# Reading the NifW Surface: An Antibody on Two Helices and a Loop

An isoleucine sits at the heart of this interface. It belongs to the first loop of an antibody light chain, and it settles among six residues of the target, most of them greasy, where two helical stretches meet a short connecting loop. Around that non-polar center the surface changes character: a lysine and two arginines give the heavy chain something quite different to work with.

The target is NifW, a nitrogen fixation protein from Alteromonadales, associated with the enzyme nitrogenase. The binder is an antibody Fv, with a heavy chain (HC) and a light chain (LC). Structures and outcomes alike are computer predictions, based on how a model rates the interface; nothing here was measured.

Target, NifW: MSGLTIEQQLAEMKSVEELMLFFDISCESDFIKQHGSALIKRFSGNILIKKPIDWFDYRRCLKNAYCRIQRSLLPAGQRSACRGCTSCERR

Starting binder, HC then LC: VH: EVKLVESGGGLVQPGGSLRLSCATSGFTFSDYSMAWVRQPPGKALEWLAFILSKDLEYTTDYSASVKGRFTISRDNSQSILYLQMNTLRAEDSATYYCARQGDDDNYLDYWGQGTLVTVSA VL: QVLMTQTPLSLPVSLGDQASISCRSSQSEKKRSIFKGIEWYLQKPGQSPKLLIYKFSNRASGVPDRFSGSGSGTDFTLKISRVEAEDLGVYYCFQTILNKFTFGGGTKLEIK

In silico complex, binder last:
Amino acid sequence: MSGLTIEQQLAEMKSVEELMLFFDISCESDFIKQHGSALIKRFSGNILIKKPIDWFDYRRCLKNAYCRIQRSLLPAGQRSACRGCTSCERR
Amino acid sequence: EVKLVESGGGLVQPGGSLRLSCATSGFTFSDYSMAWVRQPPGKALEWLAFILSKDLEYTTDYSASVKGRFTISRDNSQSILYLQMNTLRAEDSATYYCARQGDDDNYLDYWGQGTLVTVSA
Amino acid sequence: QVLMTQTPLSLPVSLGDQASISCRSSQSEKKRSIFKGIEWYLQKPGQSPKLLIYKFSNRASGVPDRFSGSGSGTDFTLKISRVEAEDLGVYYCFQTILNKFTFGGGTKLEIK
């Protein structure tokens, strides 16, 4: 327990693995190696859009960013079929 | 070739308004976040605002110094970035630059030549 | 509120000298964050700024290898191993933490 705001704690995160662990999101190392920068950019943008206030709100921003990138890696036909995929927005 | 060209600067009285334009070419405009940065004569650079890419819903944010007075916007069909400046003050006198943000990061990889705004009674 | 303090404000050099420019963040992290970026820009007289170094130590395209960026935590350094006349101008550091952007105050590199 740090006494820092979540935003301040994020500013001290040293790896994407640490970030995903902090928000309790399982993620494969190959994904992080290939897509970590895109994940961080999208997560940062989602913070501006959603204006999270607690750990659960921030987690949702990160989970949504993660799921959006995973969706973009599917074949084009499958991406269309999963357009409103809500499973990525749970938990 | 990435190209950014600002226009619309000039002399304006305090309390007045001005709209700056940044014409862009050489890249898919809607795929990139964009920013405005200013520099008062003889002084340091100051970040003012950004507008995010299409994938991030063109969300905007502002520095405290201009929030509520300036509005960043974009016309993606014409590839033009705008800065609407209202309630101008003497301290807003500066050269105004538009800049493009890099692909996966927030650094400013391409800059325009700047347009001068002078706010004077 | 994040502040970026550059030192020195003015750096007089002779051609061929090594130059070192420092930038300190008011944020108190000890190591590089995945949300943090440090850039260096050069603004030559009468020109717009140009990117030199991005993400702490990467040289932008066309930037000579005499330029190097280093540092971590709150302290960052731009070094020029052998100053040439074309290197003269004002150097700015730039920090991003998440969505907060801050330029340093600038360092003027000039001939003695």
């Amino acid at each position: 327990m740090s006494g820092l705001t979540i935003e301040q704690q994020l500013a001290e995160m040293k790896s994407v693995e640490e970030l995903m662990l902090f928000f309790d999101i399982s993620c494969e190392s190959d994904f992080i190696k290939q897509h970590g920068s895109a994940l961080i950019k999208r997560f940062s943008g989602n913070i501006l859009i959603k204006k999270p206030i607690d750990w659960f709100d921030y987690r949702r921003c990160l989970k949504n960013a993660y799921c959006r990138i995973q969706r973009s890696l599917l074949p084009a036909g499958q991406r269309s079929a999963c357009r409103g995929c809500t499973s990525c927005e749970r938990r | 070739e990435v190209k950014l060209v600002e226009s619309g600067g000039g002399l304006v009285q305090p309390g007045g308004s001005l709209r700056l334009s940044c014409a862009t070419s050489g890249f898919t405009f809607s795929d990139y976040s964009m920013a405005w940065v200013r520099q008062p004569p003889g002084k340091a650079l100051e970040w003012l605002a950004f507008i995010l890419s299409k994938d991030l819903e063109y969300t905007t944010d502002y520095s405290a110094s201009v929030k509520g007075r300036f509005t960043i916007s974009r016309d993606n069909s014409q590839s033009i970035l705008y800065l609407q400046m209202n309630t101008l003050r003497a301290e807003d006198s500066a050269t105004y630059y538009c800049a493009r943000q890099g692909d996966d990061d927030n650094y400013l990889d391409y800059w325009g030549q700047g347009t001068l705004v002078t706010v004077s009674a | 509120q994040v502040l970026m303090t550059q030192t020195p404000l003015s750096l007089p050099v002779s051609l061929g000298d090594q130059a070192s420019i420092s930038c300190r963040s008011s944020q108190s992290e000890k190591k590089r964050s995945i949300f943090k970026g440090i850039e260096w820009y050069l603004q030559k007289p009468g020109q717009s700024p140009k990117l030199l170094i991005y993400k702490f130590s990467n040289r932008a395209s066309g930037v000579p290898d005499r330029f190097s960026g280093s540092g971590s935590g709150t302290d960052f350094t731009l070094k020029i191993s052998r100053v040439e006349a074309e290197d003269l101008g004002v150097y700015y550091c730039f920090q991003t933490i998440l969505n907060k952007f801050t330029f340093g105050g600038g360092t003027k590199l000039e001939i003695k």

Residues are numbered sequentially along each chain, not by an antibody scheme. In the starting design, LC Ile34 is the central isoleucine, touching the target's Met13, Lys14, Ser15, Val16, Leu19 and Ile40. LC Phe35 lies beside it, against Leu10, Met13, Leu19, Ile40 and Phe43. On the heavy chain, Asp55 forms salt bridges with the target's Arg42 and Arg68, while Phe50 and Thr59 cover Leu48. Each variant below was built on the best design so far and compared with it.

## Ser44, Lys41 and the light-chain loops

The first variant was LC N99W/K100P, and it was predicted to be strongly affinity-reducing. In the starting design, LC Asn99, in the third loop, hydrogen-bonded through its side chain to the backbone of the target's Ser44 and also rested on Leu48. LC Lys100 had no steady contact. The model could not place the new residues reliably, so their contacts cannot be read. A bulky, mostly non-polar tryptophan is probably a poor stand-in for a compact amide, but the pair does not show which change did the harm. The starting design was kept.

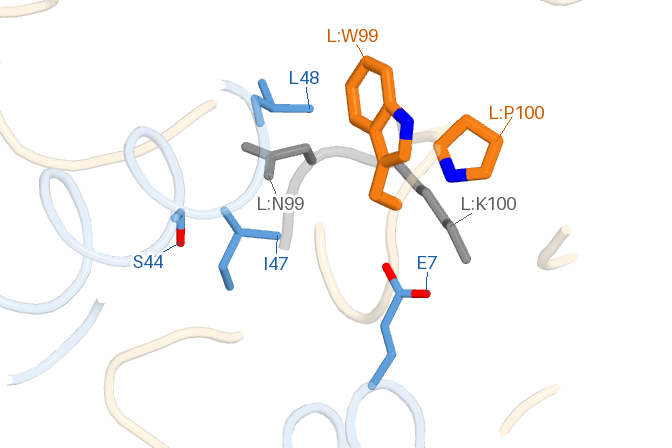
LC N99W/K100P laid onto the earlier design's pose, with old side chains in gray, new ones in orange and the target's Glu7, Ser44, Ile47 and Leu48 in blue. The close-ups each come from a single predicted structure, whose polar contacts are dashed; the description keeps to bonds found in a majority of the models.

HC L52E likely made a looser binder than the best design so far. HC Leu52, in the second heavy-chain loop, had only brushed the target's Gly45 and Leu48. Glu52 formed a salt bridge with Lys41, and HC Leu56 moved onto that lysine too, but the backbone hydrogen bond from HC Asp105 to Lys41 disappeared. The new charge pair seems not to have repaid what was given up around it. The change was dropped.

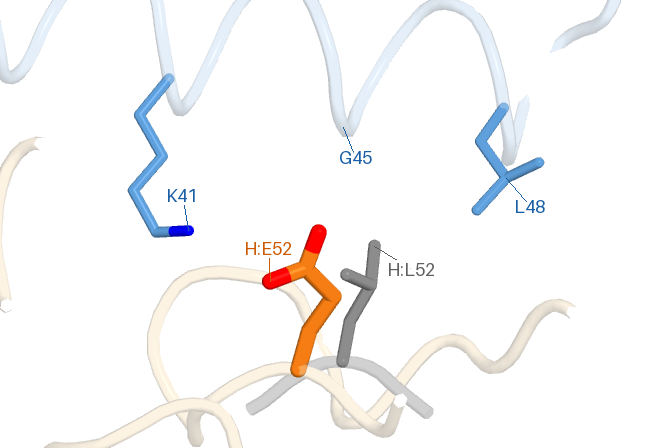
HC L52E beside the target's Lys41, Gly45 and Leu48.

With LC S33M, the binder was predicted to hold the target much less tightly. LC Ser33, in the first light-chain loop, had used its side chain to hydrogen-bond to the backbone of the target's Ala11 and Met13. Methionine is longer and has no hydroxyl to make those bonds, which is a likely reason for the drop, although the model gave no reliable placement for it. Serine stayed.

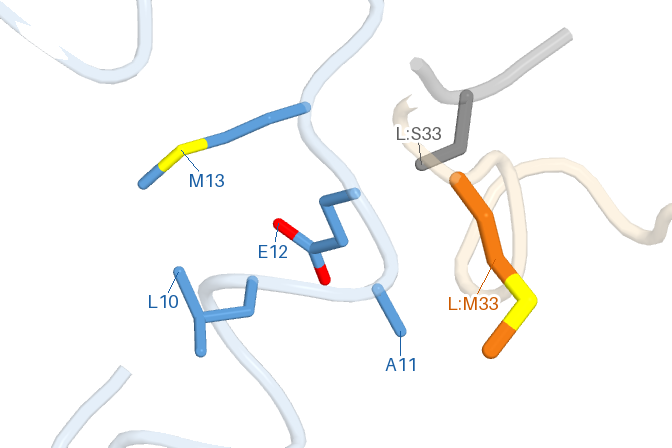
LC S33M near the target's Leu10, Ala11, Glu12 and Met13.

What LC L98Y produced, where the target is concerned, was weaker predicted binding. LC Leu98 had lightly touched Ser44 and Ile47. Tyr98 reached instead toward Glu7, Leu10, Ala11 and Ser44, again only lightly. Meanwhile LC Ser33 lost its bond to the backbone of Met13, and LC Phe35 lost its contact with the same residue. The larger ring may have disturbed the neighboring loop without earning a firm contact of its own. Leucine was retained.

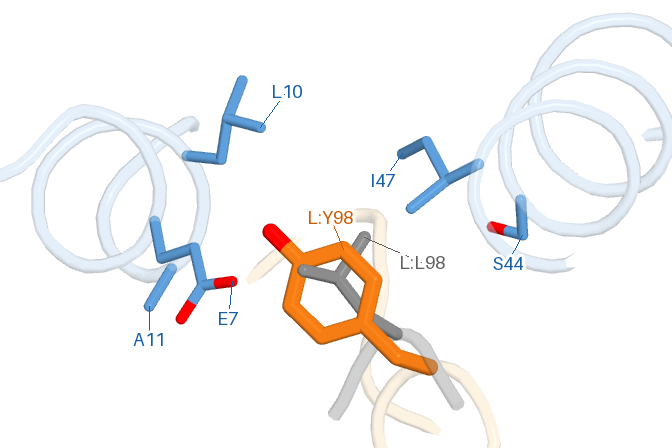
LC L98Y with the target's Glu7, Leu10, Ala11, Ser44 and Ile47.

## The heavy-chain loops near Lys41 and Arg42

The binder was altered by HC D103G, and its predicted grip on the target was thereby tightened. Residue 103, in the third heavy-chain loop, had no steady contact with the target either before or after. Elsewhere, HC Leu56 gained contact with Lys41 but left Gly45, and HC Asp55 lost its salt bridges with Arg42 and Arg68. These contacts do not explain the gain; if anything, they point the other way. D103G became part of the best design so far.

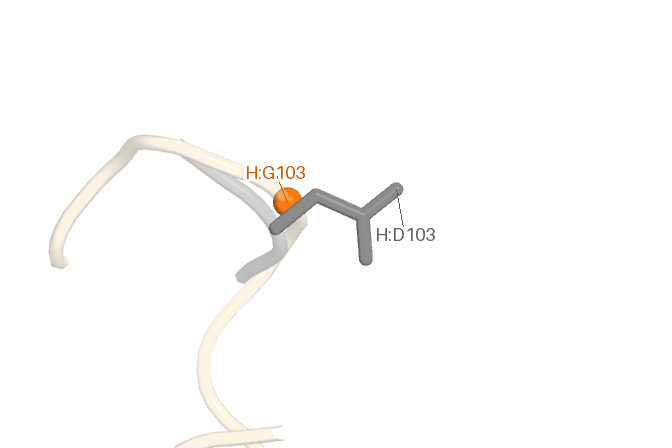
HC D103G, where no target residue is close enough to be drawn.

HC L56E was predicted to be affinity-reducing. In the new best design, HC Leu56 lay against the target's Lys41 and Arg42. An acid might be expected to suit two basic neighbors, yet Glu56 only grazed them and Ile49, with no salt bridge in the model. HC Asp55 did regain its salt bridge with Arg42, and the side chain of HC Asp104 hydrogen-bonded to the backbone of Ala38. The likely problem is that leucine's packing was lost without a firm charge pair in return. Leucine remained.

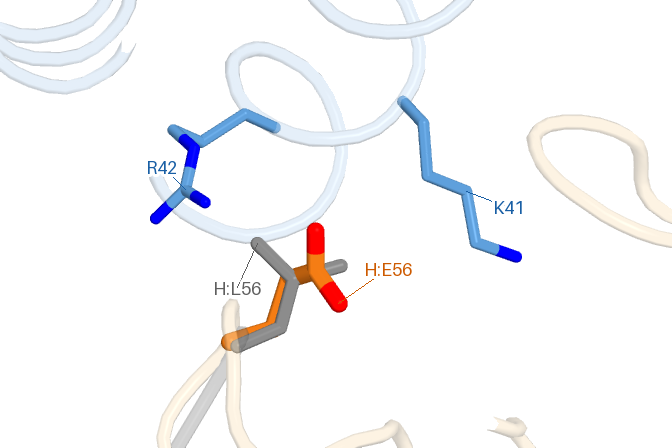
HC L56E facing the target's Lys41 and Arg42.

## The light-chain edge and Asn99

LC K36R likely made the binder neither tighter nor looser than the best design so far. This residue of the first light-chain loop had no steady target contact as lysine, and none as arginine. Across the interface, HC Glu57 gained contact with Ile49 and HC Asp61 lost contact with Leu48. Swapping one positive side chain for another away from the target would be expected to matter little. Lysine was kept.

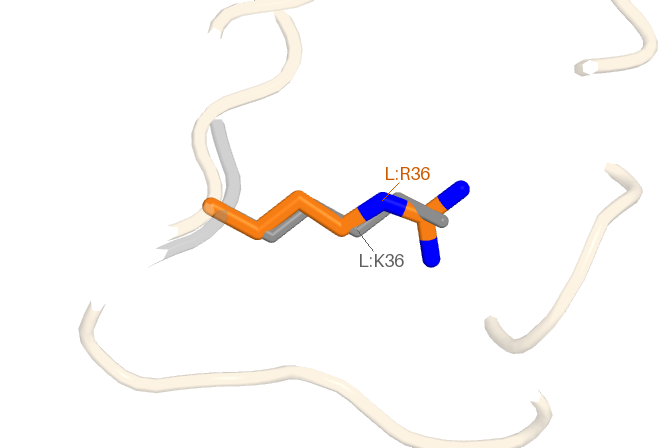
LC K36R, with no target residue close enough to be drawn.

With LC S33T/N99S, the binder was predicted to hold the target much less tightly. Thr33 reproduced Ser33's contacts: side-chain hydrogen bonds to the backbone of Leu10, Ala11 and Met13, and packing on Ala11. Ser99, by contrast, had no steady contact where Asn99 had held Ser44 and Leu48. HC Asp55 recovered both arginine salt bridges and HC Leu56 regained Gly45, while HC Asn106 lost its hydrogen bond to Lys41. The missing Asn99 contacts are a plausible cause, but this pair alone cannot settle it. Neither change was carried forward.

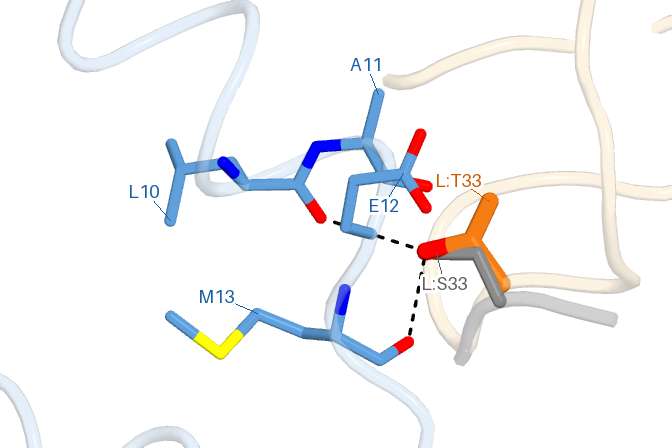
The S33T half of LC S33T/N99S, near the target's Leu10, Ala11, Glu12 and Met13.

LC N99S was then made alone on the same design, and what it produced was weaker predicted binding, though without so large a drop. Ser99 still touched Leu48 but lost the hydrogen bond to the backbone of Ser44. New contacts elsewhere, a salt bridge from HC Asp55 to Arg42 and a backbone hydrogen bond from HC Asp105 to Lys41, did not make up for it. Serine is polar but shorter, and probably falls short of Ser44. The pair's larger drop hints that Thr33 carried a cost of its own, one its contacts do not reveal. Asparagine stayed.

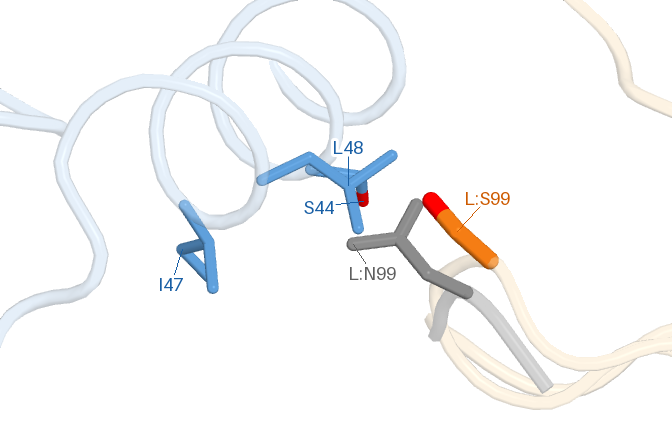
LC N99S beside the target's Ser44, Ile47 and Leu48.

## From Lys41 to Ala11 and Arg68

The binder was altered by HC N106D, and its predicted grip on the target was kept as it was. HC Asn106 had hydrogen-bonded to Lys41; Asp106 formed a salt bridge with it instead. HC Asp55 also regained Arg42, HC Leu56 regained Gly45 and HC Glu57 touched Ile49. One polar partner for the lysine seems to have served about as well as the other. The change was not adopted.

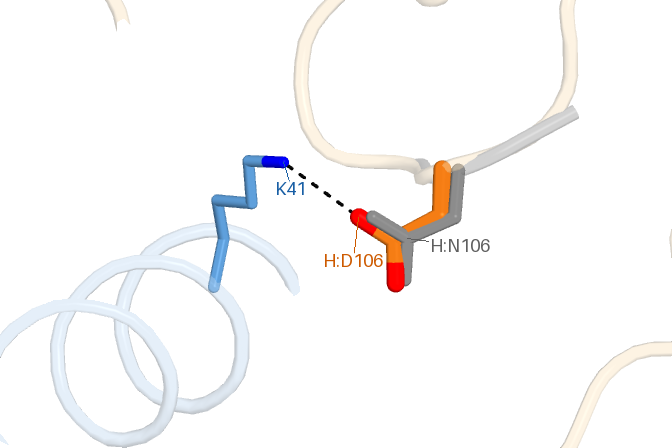
HC N106D and the target's Lys41.

HC Y58D/LC I97Y was predicted to be affinity-enhancing. HC residue 58 had no steady target contact as tyrosine or as aspartate. LC Ile97 had barely met Ala11, whereas Tyr97 packed against it. HC Asp55 recovered salt bridges with Arg42 and Arg68, and HC Leu56 exchanged Lys41 for Gly45. There were losses too: HC Asn106's bond to Lys41 and LC Ser33's to the backbone of Met13. The larger aromatic side chain at LC 97 may have helped, but the two changes were never separated. Both went into the best design so far.

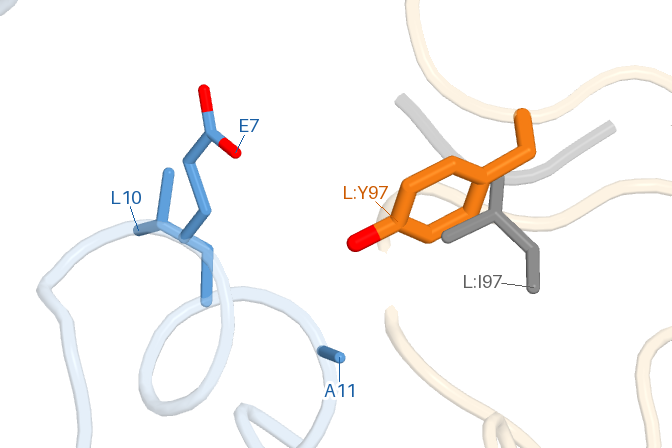
The I97Y half of HC Y58D/LC I97Y, near the target's Glu7, Leu10 and Ala11.

HC D55E likely made the binder neither tighter nor looser than this new best design. HC Asp55 had bridged Arg42 and Arg68. Glu55 kept the salt bridge with Arg42 and packed on it, but lost Arg68, while HC Leu56 lost Gly45. Both side chains carry the same negative charge, which may be why the exchange cost so little. Aspartate was kept.

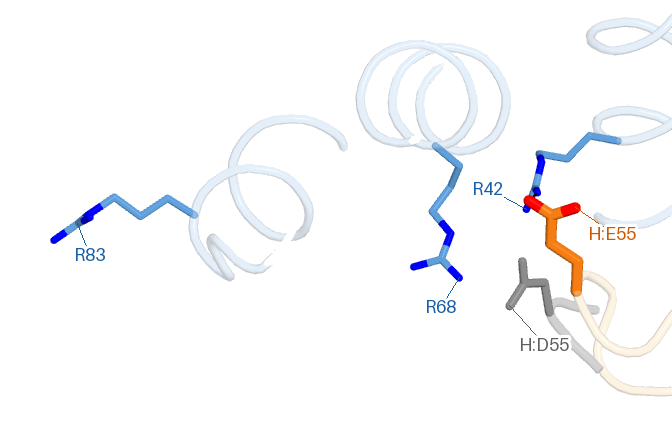
HC D55E with the target's Arg42, Arg68 and Arg83.

## The light-chain first loop in its pocket

With LC S33R/I34A, the binder was predicted to hold the target much less tightly. Ser33 had bonded to the backbone of Leu10 and packed on Ala11; Arg33 merely skimmed Lys14, a residue of like charge. Ile34 had covered six target residues and shared a backbone-to-backbone hydrogen bond with Met13; Ala34 kept only Ser15. LC Phe35 also lost Phe43. Alanine's small side chain probably leaves much of the pocket unfilled, though the arginine may share the blame. Both originals were retained.

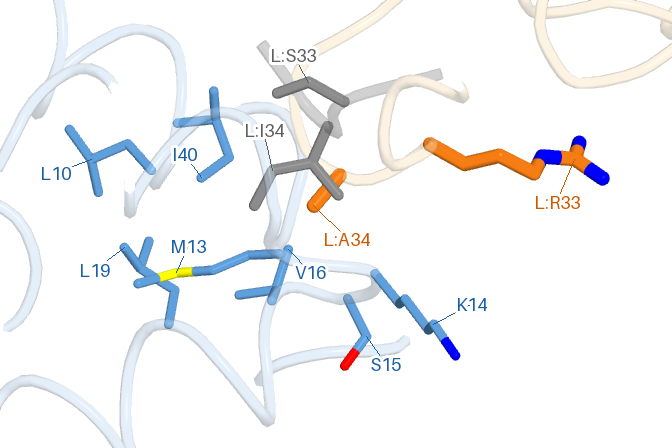
LC S33R/I34A with the target's Leu10, Met13, Lys14, Ser15, Val16, Leu19 and Ile40.

What LC I34N/F35W produced, where the target is concerned, was much weaker predicted binding. These changes replaced the two side chains that fill the non-polar pocket, and the model could not settle either newcomer into a dependable position. A polar asparagine is an unlikely match for such greasy surroundings. Whether tryptophan at LC 35 would be tolerated by itself remains unknown. The pocket went back to Ile34 and Phe35.

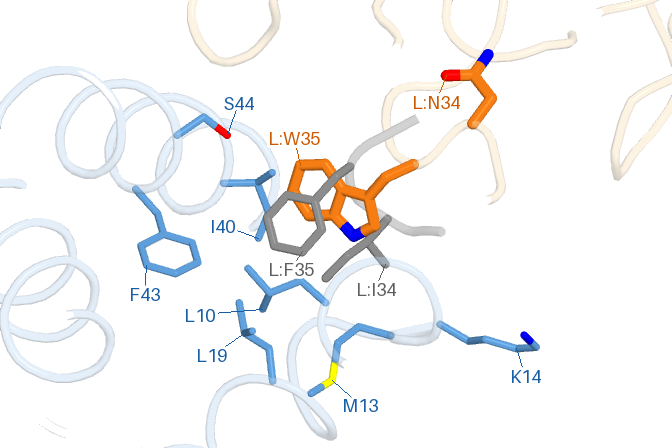
LC I34N/F35W laid onto the earlier design's pose, with the target's Leu10, Met13, Lys14, Leu19, Ile40, Phe43 and Ser44.

## Lys41, Arg42 and Asn46

The binder was altered by HC Q101M, and its predicted grip on the target was thereby loosened. Residue 101 only brushed Lys41 both before and after. Around it, HC Gly102 and HC Asp105 lost their backbone hydrogen bonds to Lys41, and HC Asp104 lost Ala38; a hydrogen bond from HC Asn106 to Lys41 was the only gain. Non-polar methionine may suit this lysine-facing loop less well than glutamine. Glutamine stayed.

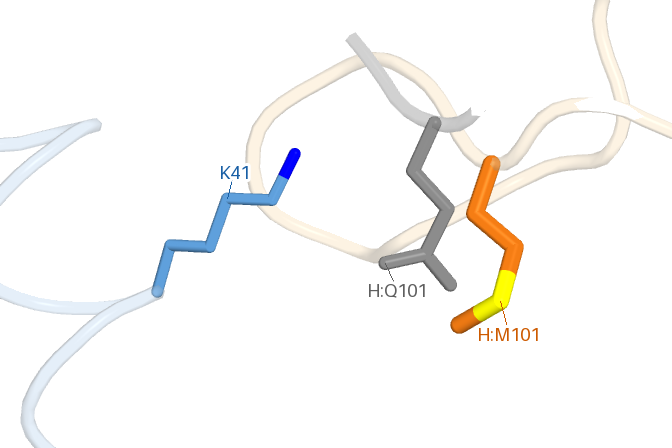
HC Q101M near the target's Lys41.

HC L56Q was predicted to be affinity-enhancing. HC Leu56 had packed on Arg42, Gly45 and Ile49. Gln56 kept all three contacts and added side-chain hydrogen bonds, one to the backbone of Arg42 and one to Asn46. HC Leu52 gained contact with Ile49 as well. Glutamine's uncharged polar end probably suits this spot because it adds bonds without giving up the packing. L56Q joined the best design so far.

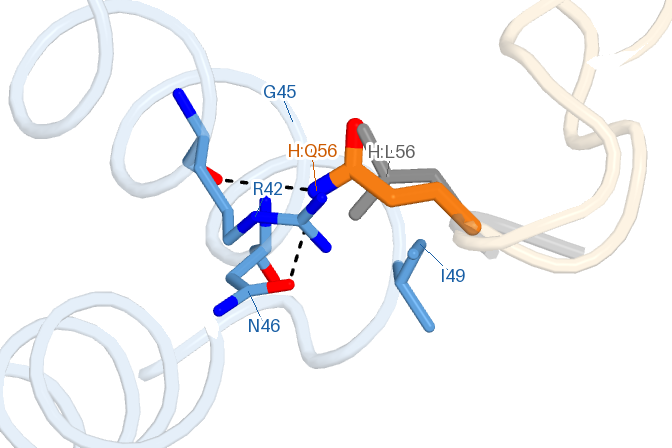
HC L56Q among the target's Arg42, Gly45, Asn46 and Ile49.

HC Q101N likely made the binder neither tighter nor looser than that design. Asn101 gained a hydrogen bond to Lys41, HC Asn106 added one from its backbone, and HC Tyr107 packed on the same lysine. HC Asp105 lost its backbone bond there. The exchange of contacts around Lys41 may roughly balance. Glutamine was kept.

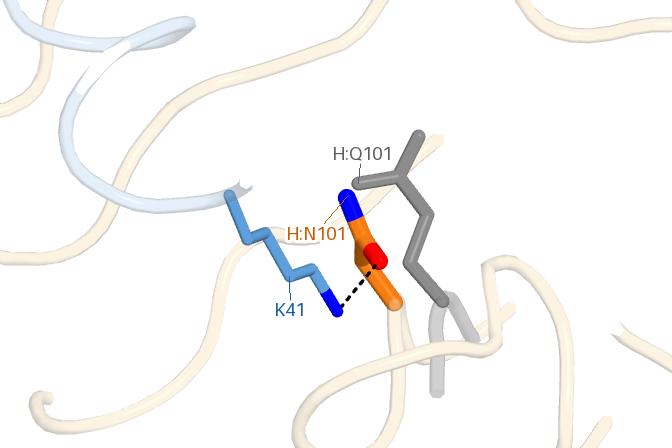
HC Q101N beside the target's Lys41.

With LC K30D, the binder was predicted to hold the target just as tightly. Neither lysine nor aspartate made steady contact with the target, and no other contact changed. Even a reversal of charge appears to matter little at this distance. Lysine remained.

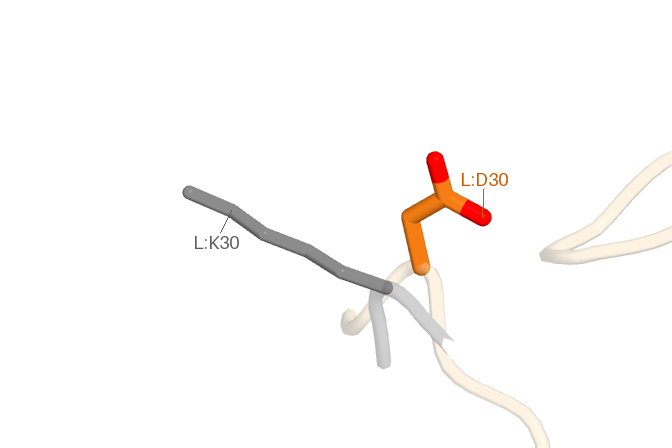
LC K30D, with no target residue close enough to be drawn.

The overall best design is therefore the one carrying HC D103G, HC Y58D, LC I97Y and HC L56Q. It was predicted to bind far better than the starting design.

Final binder, HC then LC: VH: EVKLVESGGGLVQPGGSLRLSCATSGFTFSDYSMAWVRQPPGKALEWLAFILSKDQEDTTDYSASVKGRFTISRDNSQSILYLQMNTLRAEDSATYYCARQGGDDNYLDYWGQGTLVTVSA VL: QVLMTQTPLSLPVSLGDQASISCRSSQSEKKRSIFKGIEWYLQKPGQSPKLLIYKFSNRASGVPDRFSGSGSGTDFTLKISRVEAEDLGVYYCFQTYLNKFTFGGGTKLEIK

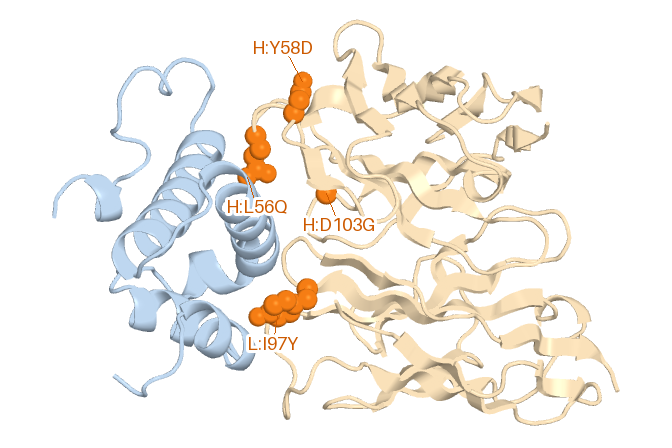
The whole final complex, with the target in pale blue, the binder in pale orange and the side chains that differ from the start as orange spheres.

## What this target wants from a binder

The predictions favor a non-polar plug from the first light-chain loop. LC Ile34 and Phe35 fill the pocket lined by Leu10, Met13, Leu19, Ile40 and Phe43, and both changes to Ile34, each made alongside another, came with large predicted losses. Phe35 was tested only once, in a pair, so its own share is uncertain. Next door, LC 33 favors serine, small and able to hydrogen-bond to the target's backbone. Methionine looked poor there, and threonine and arginine are doubtful, having been tried only in company.

In the third light-chain loop, the predictions favor asparagine at LC 99, with the reach and polarity to hold the backbone of Ser44. They favor leucine over tyrosine at LC 98. Tyrosine at LC 97 looks promising against Ala11, though it arrived together with HC Y58D.

On the heavy chain, position 56 favors a side chain that packs and hydrogen-bonds at once: glutamine over leucine, and leucine over glutamate. Position 55 wants an acid for Arg42, with aspartate and glutamate about equal. Position 52 favors leucine over glutamate, a caution against assuming that every new salt bridge helps. Near Lys41, polar residues serve well at HC 101 and 106, while methionine at 101 is best avoided. Glycine is favored over aspartate at HC 103, for reasons the contacts do not show. Away from the contact surface, LC 30 and LC 36 tolerated the changes tried, which leaves them free for other design needs.